Sequence variants of a nanobody designed against a DUF4160 domain-containing protein

Target, a DUF4160 domain-containing protein: MGLLKFDGVLFVVYSNDHLPRHVHGYLGETEAIADLCRDGSITLADRKDAIRPSNAKRSDVKNILDAAALRFEELVALWEKMHGKT

Starting nanobody, numbered sequentially along the chain: EVQLVESGGGLVQPGGSLRLSCAASGFSFDLEIMSWVRQAPGKGLEWIGRILLSGITNYNPSLKSLVTISRDNSKNTLYLQMNSLRAEDTATYYCATGSPIGGRRREKHYWGQGTTVTVSS

The predicted pose of the binder on its target:
């Protein structure tokens, strides 16, 4: 797995994950799964478990997604390191 | 049903200012990065800028001094303030979810119908 820490958020890219490109962000006890879109955008993954726990603070989720957007190119590079260029 | 509706367009004199609004519904607006994009008549799409969930903004460098993007998550509304308008700013202005680069439309992103701004010389 690949790791990147930024702004108190731990980003993890798992080596056995599938497309679309995504990252797991951890802030405290909050996890949010974010898609790394080709247009340079970050969006919450379209999955029922994209936010854990389901009642996580919305501010934690927003902070995770903002941090991912600010480090977008580094997270894409981390994804490519773990999965090859696609 | 996702909807994005732009408003506030119209005719403005060179040097003038205008504020556009984008009313959002049918999705969690406060969890989406939002962008403004414009298209001048006969031209391609031009990305203006984006606003992150907390209000951090990124702008097209060529437009940075002319525009300000803001959002009010309690009203599900995105704003574009434009100042010192010129004839070349005449365009249809669109709000969109995400951060479209180069103005290309994507299947995952929702776009409004646009509002037209005309800057007459």
């Amino acid at each position: 797995m690949g790791l990147l820490k930024f702004d108190g958020v731990l980003f993890v890219v798992y080596s056995n994950d599938h497309l679309p490109r995504h990252v797991h962000g951890y802030l405290g006890e909050t996890e949010a799964i974010a898609d790394l879109c080709r247009d340079g955008s970050i969006t919450l993954a379209d999955r029922k478990d994209a936010i854990r726990p389901s009642n996580a603070k919305r501010s934690d989720v927003k902070n995770i997604l903002d941090a991912a957007a600010l480090r977008f190119e580094e997270l894409v590079a981390l994804w490519e390191k773990m999965h090859g260029k696609t | 049903e996702v909807q994005l509706v732009e408003s506030g367009g119209g005719l403005v004199q060179p040097g003038g200012s205008l504020r556009l609004s984008c009313a959002a519904s049918g999705f969690s607006f406060d969890l989406e990065i939002m962008s403004w994009v414009r298209q001048a008549p006969g031209k391609g799409l031009e990305w203006i800028g984006r606003i992150l969930l907390s209000g951090i903004t990124n702008y097209n460098p060529s437009l940075k001094s002319l525009v300000t993007i803001s959002r009010d998550n309690s009203k599900n509304t995105l704003y574009l303030q434009m100042n010192s308008l010129r004839a070349e700013d005449t365009a249809t202005y669109y709000c969109a979810t995400g951060s479209p680069i180069g103005g290309r439309r994507r299947e995952k992103h929702y776009w409004g119908q646009g509002t037209t701004v005309t800057v007459s010389s």

All structures and binding outcomes described here were predicted by computation, and none was measured.

The first design carried E32R in CDR1, where the glutamate only grazed target T43. Introducing it raised the binder's predicted affinity, and this design became the template for further mutations. R32 also only grazed T43, but binder S99 gained a backbone hydrogen bond to target D39, so the benefit may have been indirect.

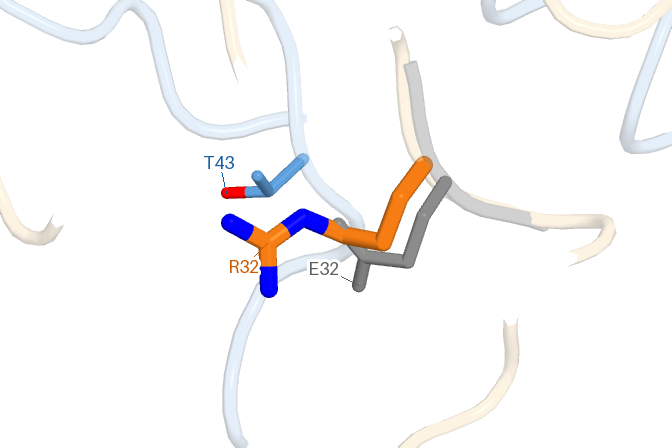
E32R beside target T43, with the old side chain in gray, the new one in orange and target residues in blue. Each close-up shows one of several predicted models, with close polar atoms joined by dashes; a bond that most other predictions lack is treated as absent in the text.

L53Y replaced a CDR2 leucine that lay against K62 and L65 of a target helix and made a backbone hydrogen bond to D66. Following this mutation, the modelled complex was far less stable than with the template. No reliable binding mode emerged, possibly because the aromatic ring was too large for the site.

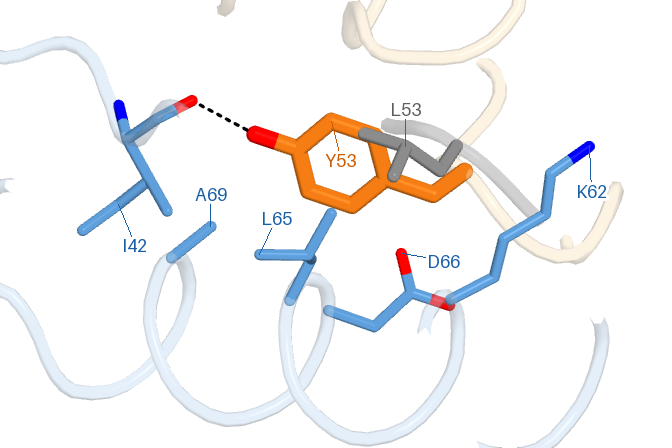
L53Y with target I42, K62, L65, D66 and A69.

S54I altered the adjacent serine, which hydrogen-bonded to target D66 through both backbone and side chain. With isoleucine swapped in, the nanobody was predicted to be a much weaker binder and could not be placed with confidence. Removing the hydroxyl probably left the D66 carboxylate facing a nonpolar group.

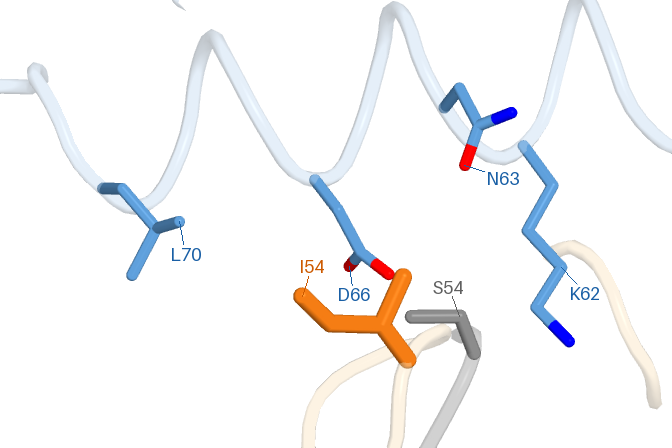
S54I with target K62, N63, D66 and L70.

I33L changed a CDR1 residue that rested on I42 in a target strand. The mutation lowered predicted affinity, and the template was kept. L33 contacted both S41 and I42 of the target, so the contacts did not explain the decline.

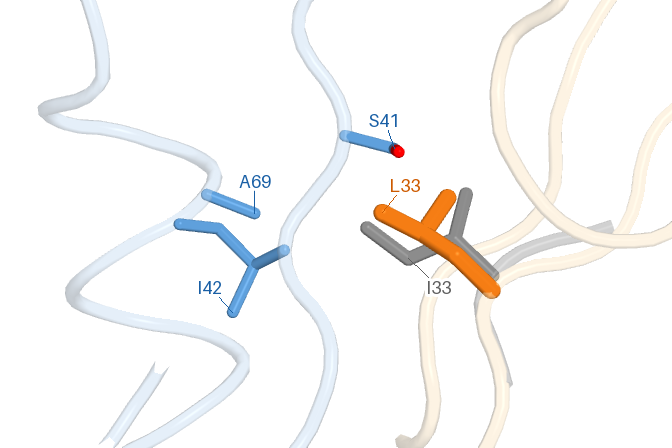
I33L with target S41, I42 and A69.

L53I put an isomer in place of the leucine that contacted target K62, L65 and D66. The resulting complex was computed to be far less stable, and its geometry was uncertain. Since size and hydrophobicity were conserved, branching next to the backbone may have spoiled the fit against the helix.

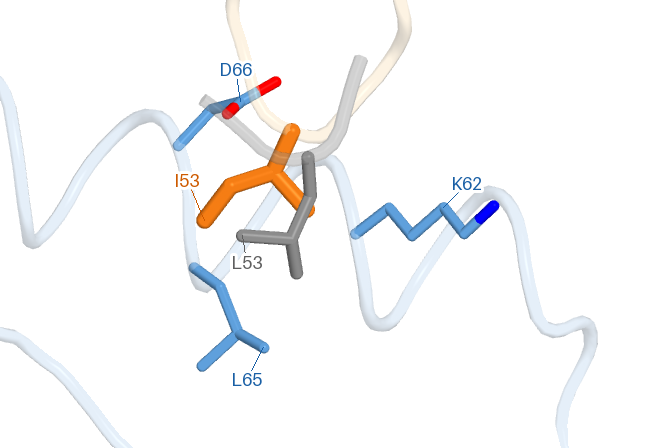
L53I with target K62, L65 and D66.

L53P placed proline at the same position, where leucine combined side-chain packing with a backbone hydrogen bond to target D66. This swap gave a much weaker predicted binder than the template, with no dependable pose. Proline lacks an amide hydrogen and restricts the backbone, so it could have disturbed both interactions.

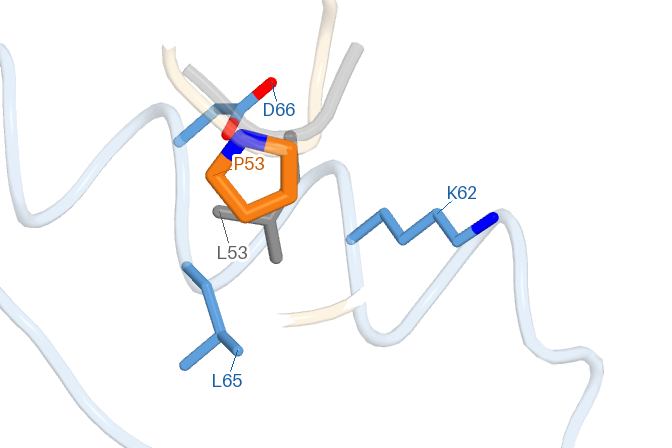
L53P laid onto the template's pose, with target K62, L65 and D66.

L53K put a charged side chain where the leucine met target K62 and L65. Introducing it sharply lowered predicted affinity and left the interface unresolved. Repulsion from K62 may have contributed, although the tyrosine, isoleucine and proline results suggested a broader need for leucine's particular nonpolar shape.

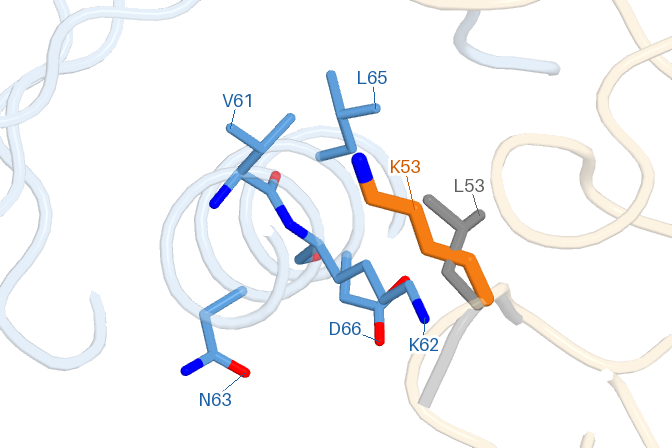
L53K laid onto the template's pose, with target V61, K62, N63, L65 and D66.

D30R reversed the charge of a CDR1 aspartate that formed salt bridges with target R58 and K62. After this change, the modelled complex was far less stable and had no well-defined arrangement. Arginine presumably turned attraction to this basic patch into repulsion.

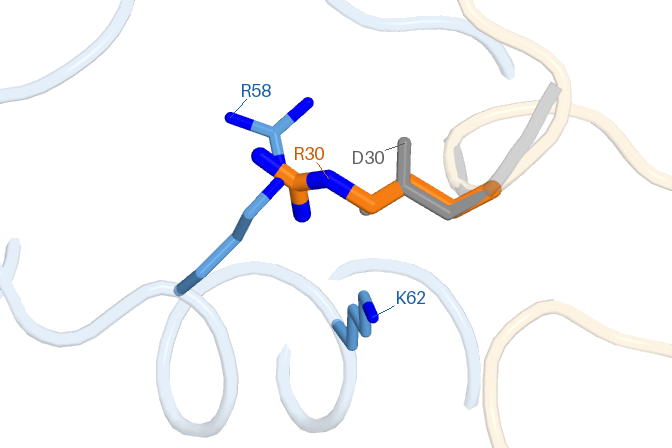
D30R laid onto the template's pose, with target R58 and K62.

D30F exchanged the same partner of target R58 and K62 for an uncharged aromatic residue. The nanobody ended up a much weaker binder in the prediction, without a trustworthy pose. Phenylalanine adds no positive charge, so loss of the salt bridges was the likelier common cause at this position.

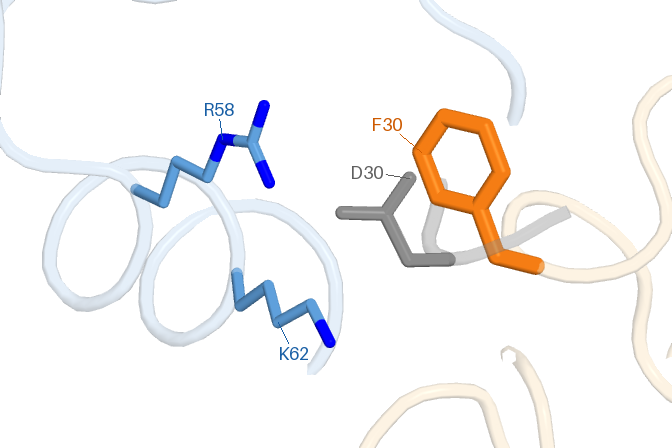
D30F with target R58 and K62.

L52I altered a CDR2 leucine seated against target D66, A69 and L70. It greatly reduced predicted affinity, and no new contacts could be assigned with confidence. As at binder position 53, the helix surface appeared to distinguish leucine from its β-branched isomer.

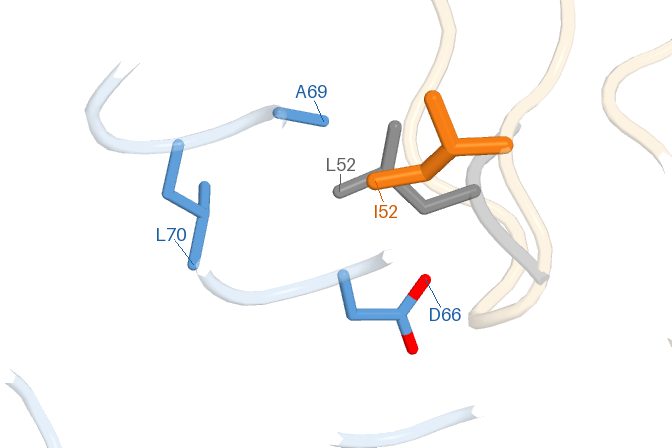
L52I with target D66, A69 and L70.

L31I made the same exchange in CDR1, where the leucine lay along target R58 and K62. Following it, the complex was predicted to be far less stable, and the binder's placement was uncertain. Isoleucine may have fitted the aliphatic stems of those side chains poorly, or changed the shape of the loop.

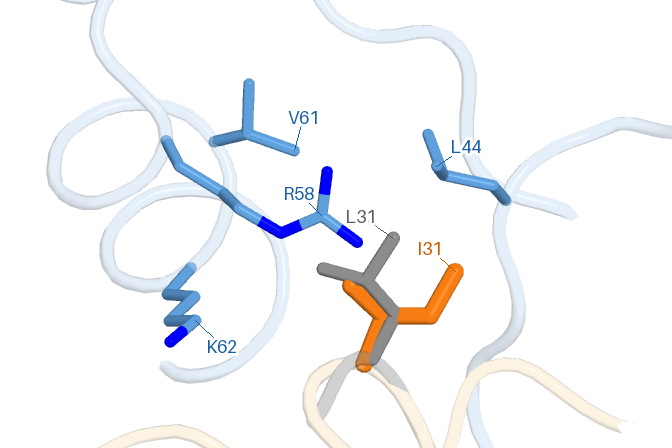
L31I laid onto the template's pose, with target L44, R58, V61 and K62.

R106D replaced a CDR3 arginine that had touched target R38 in the starting design but had no consistent contact in the template. Swapping in aspartate gave a stronger predicted binder, and the mutation joined E32R in the template. D106 packed against target C37 and hydrogen-bonded to the backbone of R38. A short hydrogen-bond acceptor probably suited this stretch of backbone better than a long cation next to R38.

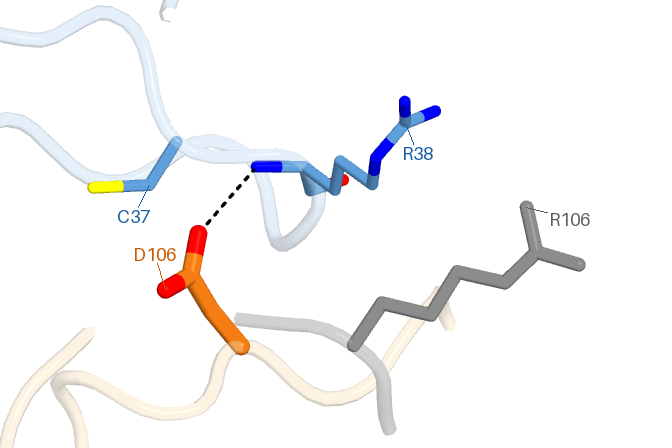
R106D with target C37 and R38, the earlier binder laid onto the new pose.

G98E added a side chain at a CDR3 glycine in marginal contact with target D39 and S41. Introducing it lowered predicted affinity far below that of the new template, and no reliable complex was obtained. Crowding, repulsion from D39 or loss of glycine's backbone freedom could each have been responsible.

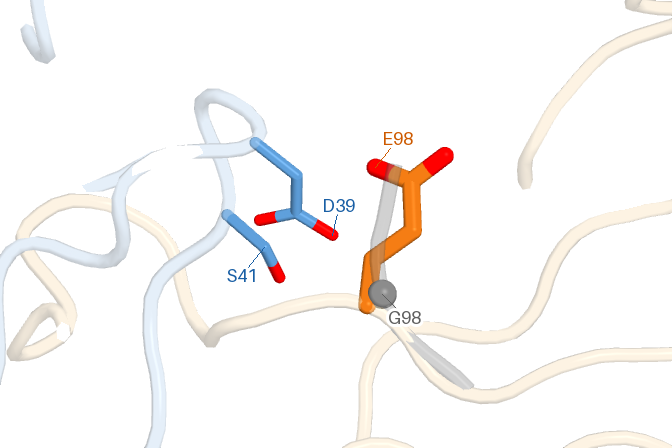
G98E laid onto the template's pose, with target D39 and S41.

D106G removed the side chain that engaged target C37 and the backbone of R38. The modelled complex was then less stable, and aspartate was retained. G106 made no persistent contact, although binder R32 and I33 gained packing against target T43 and S41, respectively. Together with the arginine result, this suggested that the aspartate's own contacts mattered.

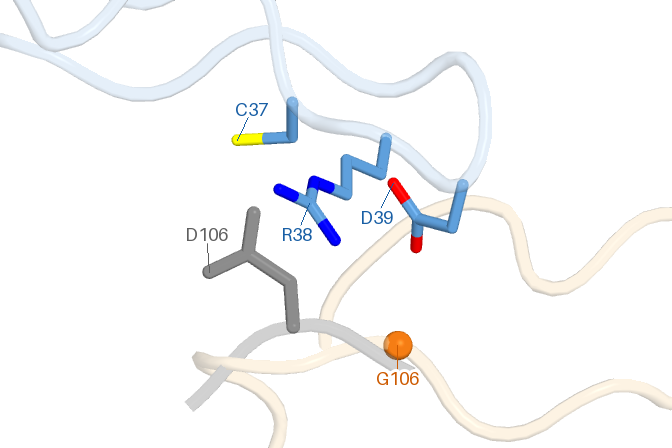
D106G with target C37, R38 and D39.

R32S shortened the CDR1 arginine that brushed target T43. With serine in its place, the nanobody was expected to be a much weaker binder. S32 had no lasting contact with the target. The backbone hydrogen bond of binder S99 moved from target D39 to S41, and binder H109 also gained a hydrogen bond to S41. This hinted that residue 32 influenced the seating of CDR3, but did not account for the size of the loss.

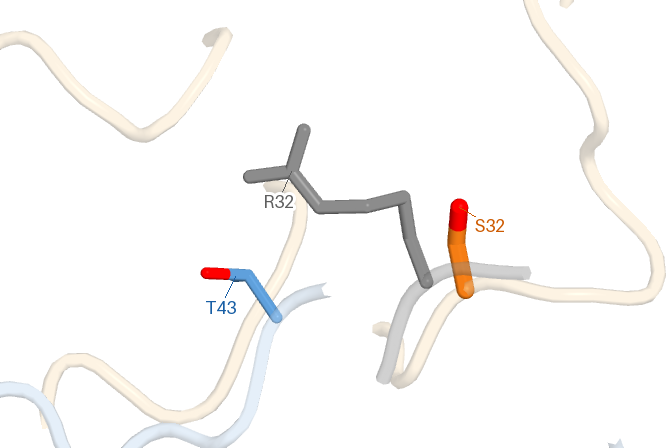
R32S with target T43.

H109N changed a CDR3 histidine that hydrogen-bonded to target D39. The mutation raised predicted affinity and was carried forward with E32R and R106D. N109 kept the hydrogen bond and also packed against D39. Elsewhere, binder R32 settled onto target T43, while binder R104 gained packing with target D39 and a salt bridge to target E73. The smaller amide may have let CDR3 sit closer to the target.

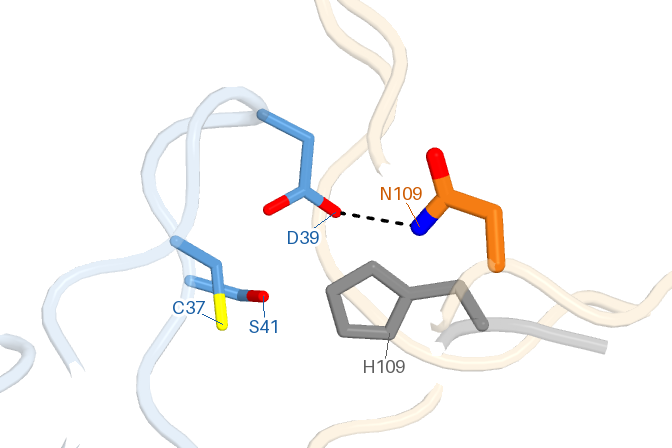
H109N with target C37, D39 and S41.

D30I substituted an aliphatic residue for the aspartate that packed and formed salt bridges with target R58 and K62. Following it, the computed complex was far less stable than with the template and lacked a credible pose. Basic, aromatic and aliphatic replacements thus fared alike, consistent with a need for the carboxylate.

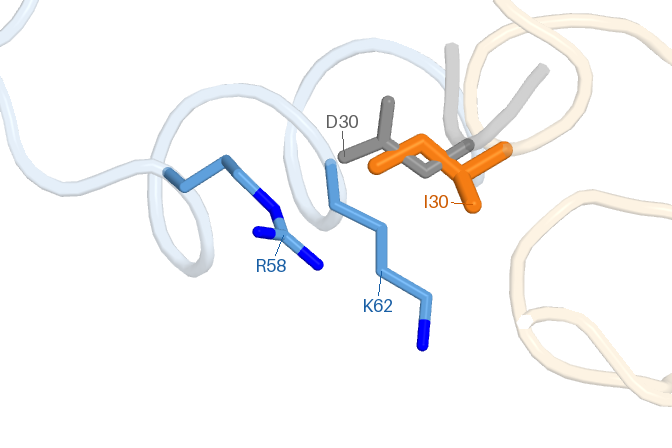
D30I with target R58 and K62.

R105Q neutralized a CDR3 arginine that only skimmed target R38 and D39. With glutamine swapped in, the nanobody was predicted to bind about as well as the template, which was left unchanged. Q105 remained just as peripheral. Binder D106 gained a salt bridge to target R38 while binder R104 lost its bridge to target E73, and these changes may have offset each other.

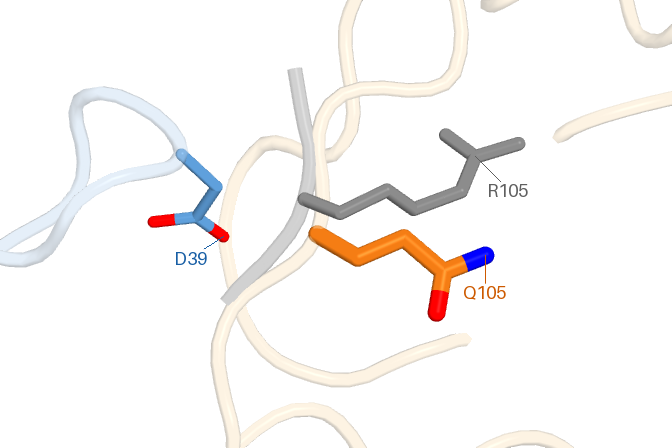
R105Q with target D39.

R32E restored the starting glutamate where the template's arginine now rested on target T43. Introducing it lowered predicted affinity, so arginine was kept. E32 made only glancing contact with T43, and binder R104 lost both its packing against target D39 and its salt bridge to target E73. As with serine, the effect seemed to extend to CDR3.

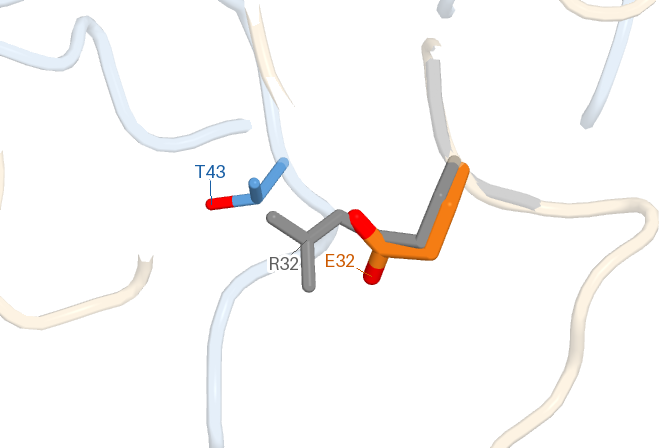
R32E with target T43.

The best design overall combined E32R, R106D and H109N. It was predicted to bind far better than the starting nanobody, and its interface was modelled with confidence.

Final sequence: EVQLVESGGGLVQPGGSLRLSCAASGFSFDLRIMSWVRQAPGKGLEWIGRILLSGITNYNPSLKSLVTISRDNSKNTLYLQMNSLRAEDTATYYCATGSPIGGRRDEKNYWGQGTTVTVSS

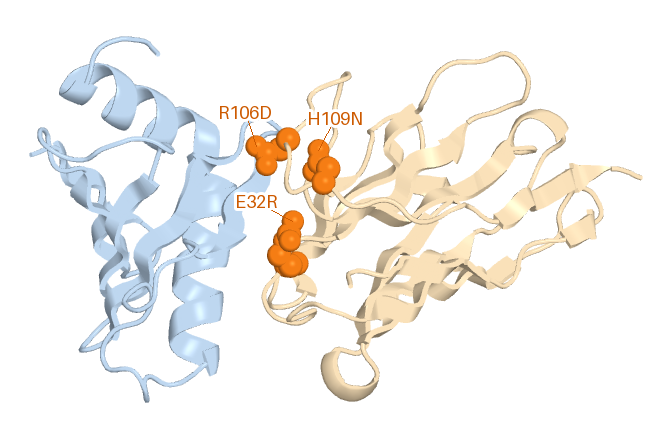
The whole final complex, with the target in pale blue, the binder in pale orange and the side chains that differ from the start as orange spheres.

Along the target helix, the predictions favored an acidic residue at binder position 30, paired with target R58 and K62, and leucines at binder positions 31, 52 and 53, covering the surface from target R58 to L70. They also favored a small hydrogen-bonding side chain, serine, at binder position 54 opposite target D66. Binder I56 contacted target L70 but was not varied.

On the target's strands and the loop between them, the predictions favored compact polar residues: binder D106 against target C37 and the R38 backbone, and binder N109 against target D39. Elsewhere in the binder, glycine was preferred to glutamate at 98 and isoleucine to leucine at 33, while arginine at 32 appeared to support the contacts of CDR3. Binder S99, R104 and K108 made polar contacts with target D39, E73 and D35, respectively, but were not mutated, and the peripheral binder position 105 accepted either arginine or glutamine. By these predictions, the binder changes to avoid were removing the carboxylate at 30 or 106, losing the hydroxyl at 54, placing glutamate at 98, exchanging R32 for serine or glutamate, and replacing any of the helix-facing leucines, even with isoleucine.